# Mutations at the interface between a nanobody and a cytochrome c domain-containing protein

The surface covered by the binder lay on a cytochrome c domain-containing protein, where strands met neighbouring loops and parts of helices. It mixed aliphatic, aromatic and charged side chains.

Target sequence: MQLPAEAVAATVLIEVVRISALPTRRGVPYPGPVVAHWAGSEADAALVLIESLPGSEQHRCGFSPGWSIRAYGDSLDLALFEAAFCFTCHEVRMQGPAVPPALATQFFDPGALSAQTLLSLFRKAAP

Starting nanobody (VHH): EVQLVESGGGLVEAGGSLRLSCVASGLTSSLGVMAWFRQVPGQEREFVSHILWDYGRTYYADSVKGRFTISRDNAKNAMYLQMNELKPDDTAVYYCAAGGLLVITIGNPEDFDFWGQGTQVTVSS

In silico complex, binder last:
Amino acid sequence: MQLPAEAVAATVLIEVVRISALPTRRGVPYPGPVVAHWAGSEADAALVLIESLPGSEQHRCGFSPGWSIRAYGDSLDLALFEAAFCFTCHEVRMQGPAVPPALATQFFDPGALSAQTLLSLFRKAAP
Amino acid sequence: EVQLVESGGGLVEAGGSLRLSCVASGLTSSLGVMAWFRQVPGQEREFVSHILWDYGRTYYADSVKGRFTISRDNAKNAMYLQMNELKPDDTAVYYCAAGGLLVITIGNPEDFDFWGQGTQVTVSS
């Protein structure tokens, strides 16, 4: 999976959101409680894990994301990007000022070890 | 060894204010996360608030949002809890806790490695 390289390099904090609903319009953050945060080397490791997700082909599915991550740089005022993960749809949707349109929607192999590891981290944060 | 010492508890009338302090000592590295929990006898510890030490980002339980403010002083290795609009339901022993930069589930006391002795807050009607 590809992430915005400059945003990845600038990230110092990741918030994990347990998504409660789809946003009312494009560009609005996914609603839900922040259930965990990953900072410093833990943020770096999480981004490496996400980048290691193998790509897969699109399949037809109603996007129903369970978790998102919000990545922050030094300012912490505005997220560099948000990535919402649908493990049922094997789909990631990204938004934010650092996200080029070409990276906004990507698909991943849910059977891969990296995908299972990421899902385990999300479930640990919000059992 | 890290040691946490709370202070500032006491008796206050409903609608009043208190400021709790927690001073950390014995540090070998920067603090990761510092938190306030509270406990009523016979109940489990309840999350109140925490702060990511290096970043200053704060999180609150819904029951205290808008009334309580967590803050830090890096130079003193001190964390504070400003408690305003106190209610009888806020009566508890308040604990300071600290943990590293590892993945933390917000509100889970098991994620914290170090704990203070507690300070009693009593809110009278």

All structures and binding outcomes were computed predictions, and none was measured experimentally. Residues were numbered sequentially along each chain, not by an antibody scheme, and belong to the binder unless assigned to the target. Each step mutated the template, the best design up to that point, and was compared with it.

## 1. Y55V and R57P

Together, Y55V and R57P in CDR2 gave a poorer predicted binder. They replaced an aromatic ring with a small branched group and a flexible cation with rigid proline. Neither the starting design nor the variant could be placed reliably on the target, so contacts did not explain the result. Both mutations were dropped.

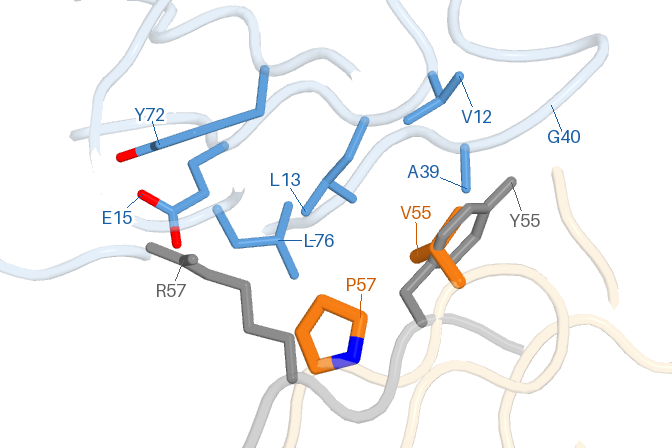
Y55V and R57P near target V12, E15, Y72 and L76, with old side chains in gray, new ones in orange and target residues in blue. The close-ups each come from a single predicted structure, whose polar contacts are dashed; some don't hold up in repeat predictions, and the text doesn't count them.

## 2. R57L

With R57L alone, the design ranked lower, and the template stayed as it was. The binding geometry remained uncertain. Leucine lacks proline's backbone restriction, so the shared handicap in steps 1 and 2 may have been the loss of arginine's charge and hydrogen-bond donors.

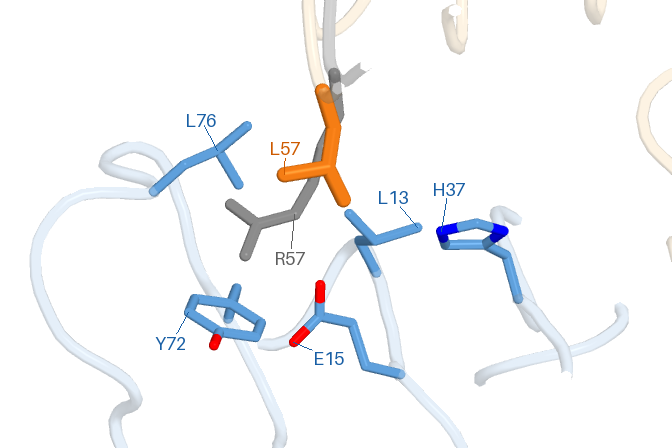
R57L with target L13, E15, H37, Y72 and L76.

## 3. I106G

The CDR3 mutation I106G underperformed in silico and was discarded. Glycine removes a hydrophobic side chain and loosens the backbone. Either effect could have mattered, but there was no dependable model of the complex in which to tell them apart.

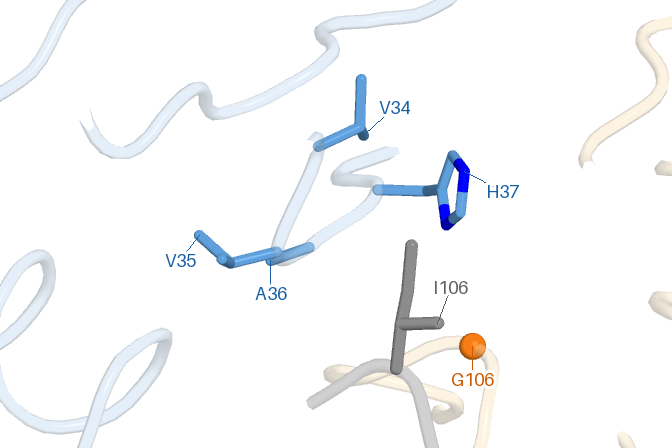
I106G beside target V34, V35, A36 and H37.

## 4. V33F and L52V

A variant carrying V33F in CDR1 and L52V in CDR2 was predicted to bind worse and was set aside. One hydrophobic side chain grew while the other shrank. With the orientation still unresolved and neither mutation tried alone, the cause remained open.

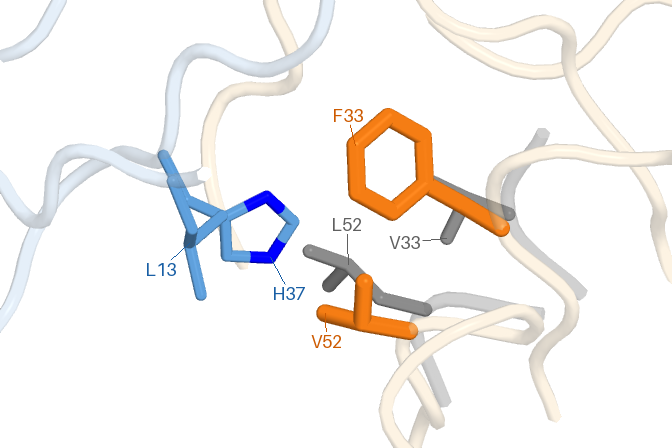
V33F and L52V with target L13 and H37.

## 5. Y55W and I104E

Combining Y55W in CDR2 with I104E in CDR3 produced a better predicted binder, which became the template. The nanobody now adopted a well-defined position. W55 rested against target V12 and A39, and E104 formed a salt bridge with K124 in a target helix. A broad indole suits small nonpolar neighbours, and a carboxylate complements lysine, but the gain could not be assigned to either mutation alone.

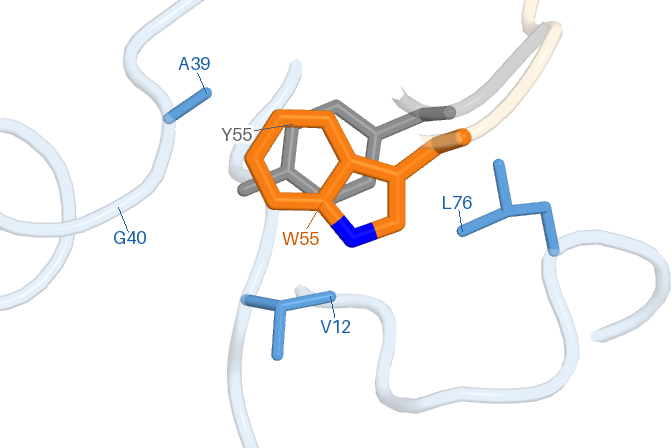
Y55W among target V12, A39, G40 and L76.

## 6. I106R

I106R ranked far lower and was rejected. In the template, I106 lay along target V34, V35, A36 and H37, and its backbone hydrogen-bonded to that of target V35. With arginine, the complex was no longer predicted reliably. A long, charged side chain was probably ill suited to this largely nonpolar stretch.

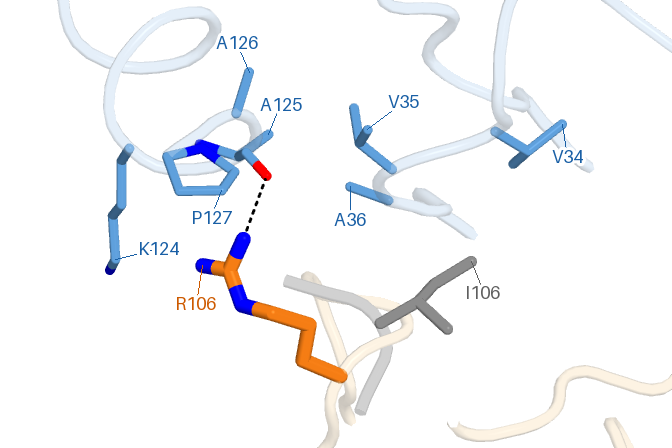
I106R with target V34 to A36 and K124 to P127.

## 7. L102N

After L102N in CDR3, the modelled interface improved, and the mutation was kept. Leucine had pressed against target E42, whereas asparagine had no persistent partner. Removing a hydrophobic group from beside a carboxylate may have helped.

Nearby contacts also shifted. The hydrogen bond to the backbone of target H37 passed from V103 to E104, and V103 lost its packing there. E104 gave up its salt bridge with target K124 and approached the like charge of target E42. These mixed changes did not clearly explain the gain.

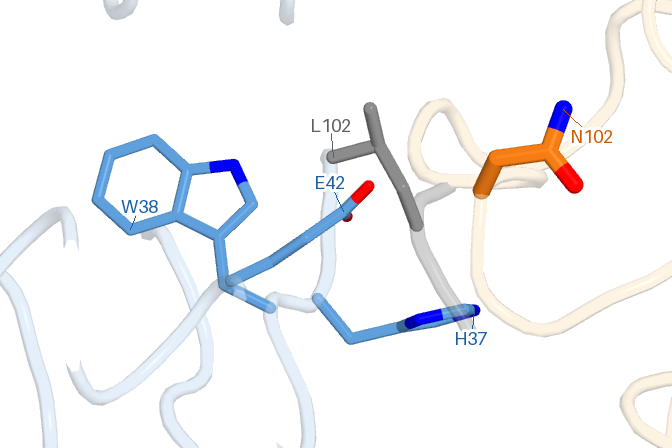
L102N near target H37, W38 and E42.

## 8. V103A

V103A outperformed the template in silico and replaced it. Valine had only grazed target H37, while alanine hydrogen-bonded to that residue through its backbone. In this version of CDR3, the smaller side chain may have let the main chain settle closer to the target.

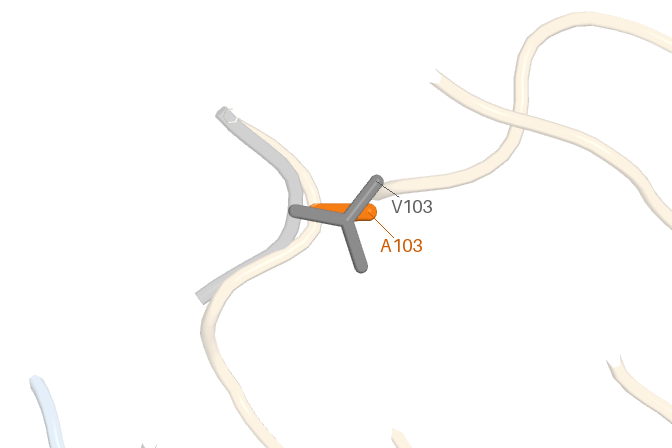
V103A, with no target residue near enough to be drawn.

## 9. T105Q

The T105Q variant was predicted to bind far better and was carried forward. Threonine had merely brushed target V35, A36, K124 and A125, but the longer glutamine packed against target A125.

Hydrogen bonds appeared elsewhere, linking W55 to the backbone of target D74, the L101 backbone to target H37, and N102 to the backbone of target A39. Meanwhile, W55 lost its packing with target A39, Y59 lost its packing with target E15, and the A103 bond from step 8 disappeared. The large gain may therefore have reflected a reseating of both CDR2 and CDR3.

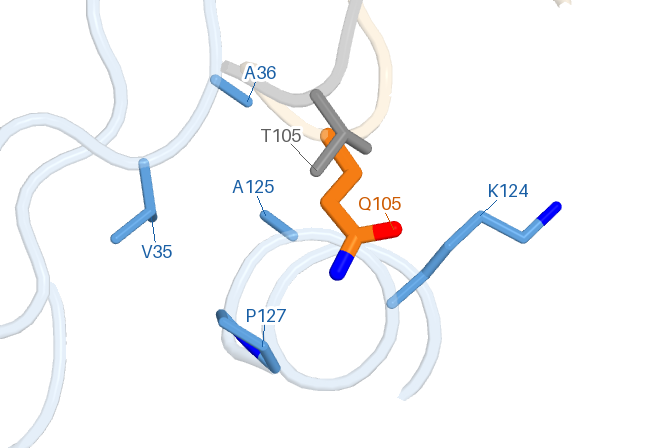
T105Q with target V35, A36, K124, A125 and P127.

## 10. I106M

I106M made a poorer predicted binder, so isoleucine stayed. Methionine preserved both the packing along target V34 to H37 and the backbone bond with target V35, leaving the decline unexplained by contacts. The stiffer, β-branched isoleucine may have better supported an extended backbone beside the target strand.

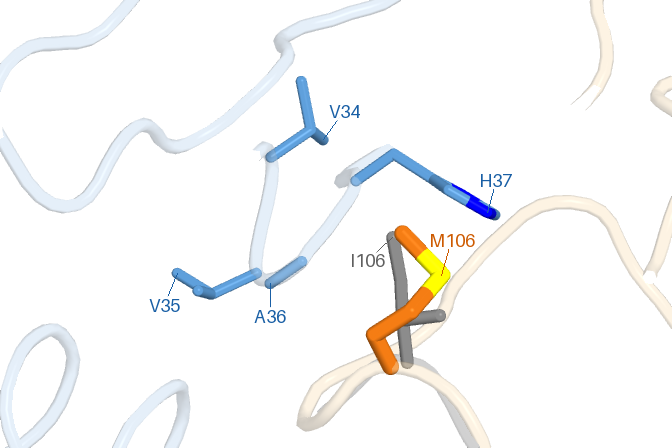
I106M alongside target V34, V35, A36 and H37.

## 11. L101I

With L101I in CDR3, the modelled interface deteriorated, and leucine was retained. Both isomers touched target A39 and hydrogen-bonded through the backbone to target H37. In CDR2, however, W55 lost its bond to the backbone of target D74, while Y59 regained packing with target E15. Moving the branch point may have shifted the nanobody unfavorably.

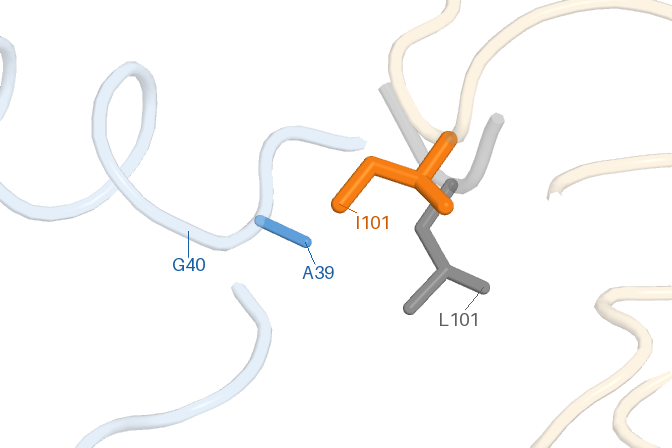
L101I next to target A39 and G40.

## 12. A103V and E104P

The pair A103V and E104P ranked higher and entered the template. By this stage, A103 packed against target H37 with a backbone-to-backbone hydrogen bond, and the restored valine did the same. E104 had recovered its salt bridge with target K124. Proline gave up that pairing but still lay against the lysine.

Proline and valine may have stiffened CDR3 in a suitable shape, although their contributions were not separated. Since alanine had been preferred in step 8, the best choice at position 103 may have depended on its neighbours.

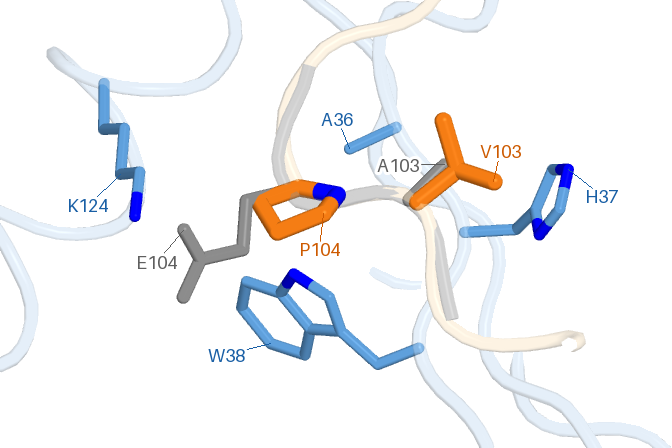
A103V and E104P with target A36, H37, W38 and K124.

## 13. Q105I and I106W

Introduced together, Q105I and I106W underperformed severely in silico and were not kept. Q105 had rested on target A125 and P127, and I106 on target V34 to H37, but the variant had no reliable placement. Tryptophan may have been too bulky for an already sensitive position, though Q105I could also have contributed.

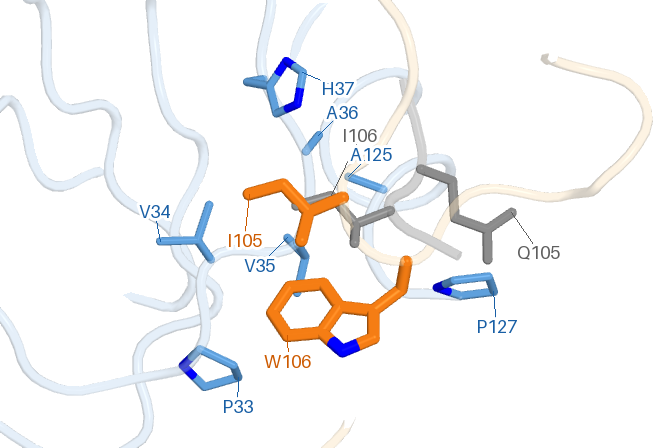
Q105I and I106W laid onto the template's pose, with target P33 to H37, A125 and P127.

## 14. R57S and P104T

R57S with P104T yielded a far poorer predicted binder, leaving the template unchanged. R57 had formed a salt bridge with target E15, packed against target E15 and L76, and hydrogen-bonded to target Y72 and the backbone of target L76. The short serine scarcely reached target L76.

At position 104, proline's packing against target K124 gave way to glancing contacts. The L101 bond to target H37 was also lost, as was the packing of Q105 on target A125 and of I106 on target A36. Losing arginine's network and loosening CDR3 were both plausible causes.

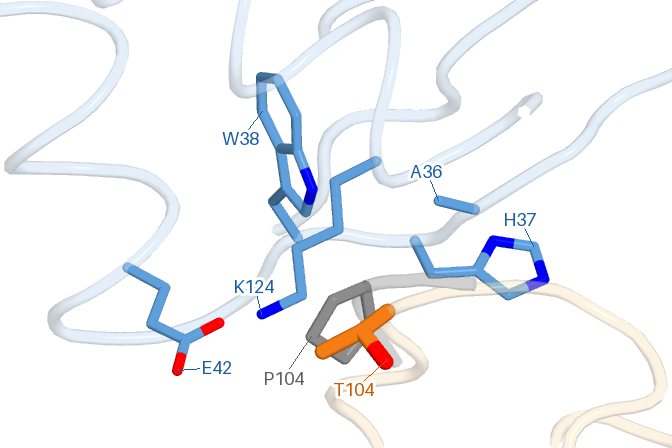
P104T near target A36, H37, W38, E42 and K124.

## 15. Q105W

With Q105W, the nanobody was predicted to bind worse, and glutamine remained. Glutamine had contacted target A125 and P127, whereas tryptophan lay against target K124 and A125. Given that threonine had also ranked below glutamine, the site seemed to prefer a slender side chain with reach to a short or bulky one.

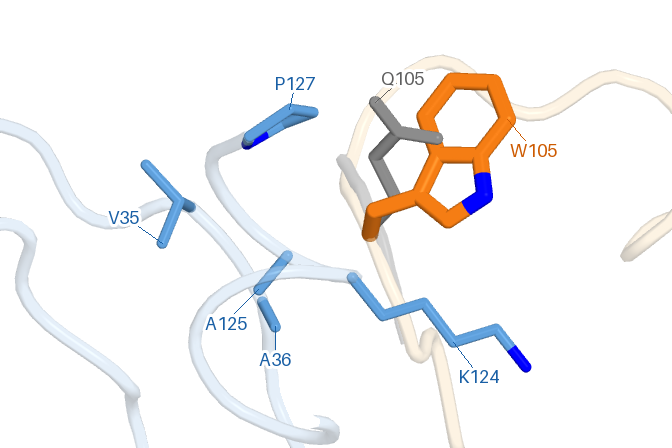
Q105W with target V35, A36, K124, A125 and P127.

## The final design and the target's preferences

The best design came from step 12. It carried Y55W, L102N, I104P and T105Q relative to the start, ranked far higher and had a confidently predicted interface.

Final sequence: EVQLVESGGGLVEAGGSLRLSCVASGLTSSLGVMAWFRQVPGQEREFVSHILWDWGRTYYADSVKGRFTISRDNAKNAMYLQMNELKPDDTAVYYCAAGGLNVPQIGNPEDFDFWGQGTQVTVSS

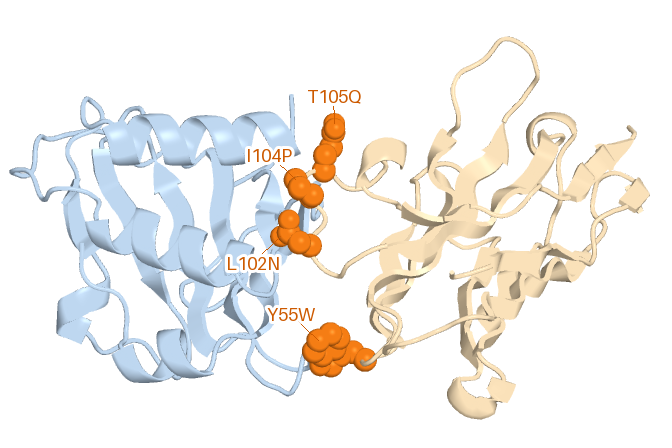
The final complex, with the target in pale blue, the binder in pale orange and side chains that differ from the start as orange spheres.

The predictions favored a CDR3 whose backbone paired with the target strand, at V103 with target H37 and at I106 with target V35. Isoleucine best suited the nonpolar surface under position 106. Nearby, they favored leucine at 101 against target A39, a polar asparagine at 102 bonding to that residue's backbone, and glutamine at 105 reaching target A125 and P127. Proline at 104, alongside V103, served against target K124 without a salt bridge.

In CDR2, the favored arrangement had a long, cationic arginine at 57 engaging target E15, Y72 and L76, and an indole at 55 offering packing on target L76 and a hydrogen bond to the backbone of target D74. H50, L52 and Y59 gathered around target H37, with Y59 also hydrogen-bonding to target E15.

The predictions argued against replacing R57, placing glycine, methionine or arginine at 106, β-branching at 101 and tryptophan at 105. Tryptophan at 106 and threonine at 104 were also disfavored, but were tried only alongside another mutation.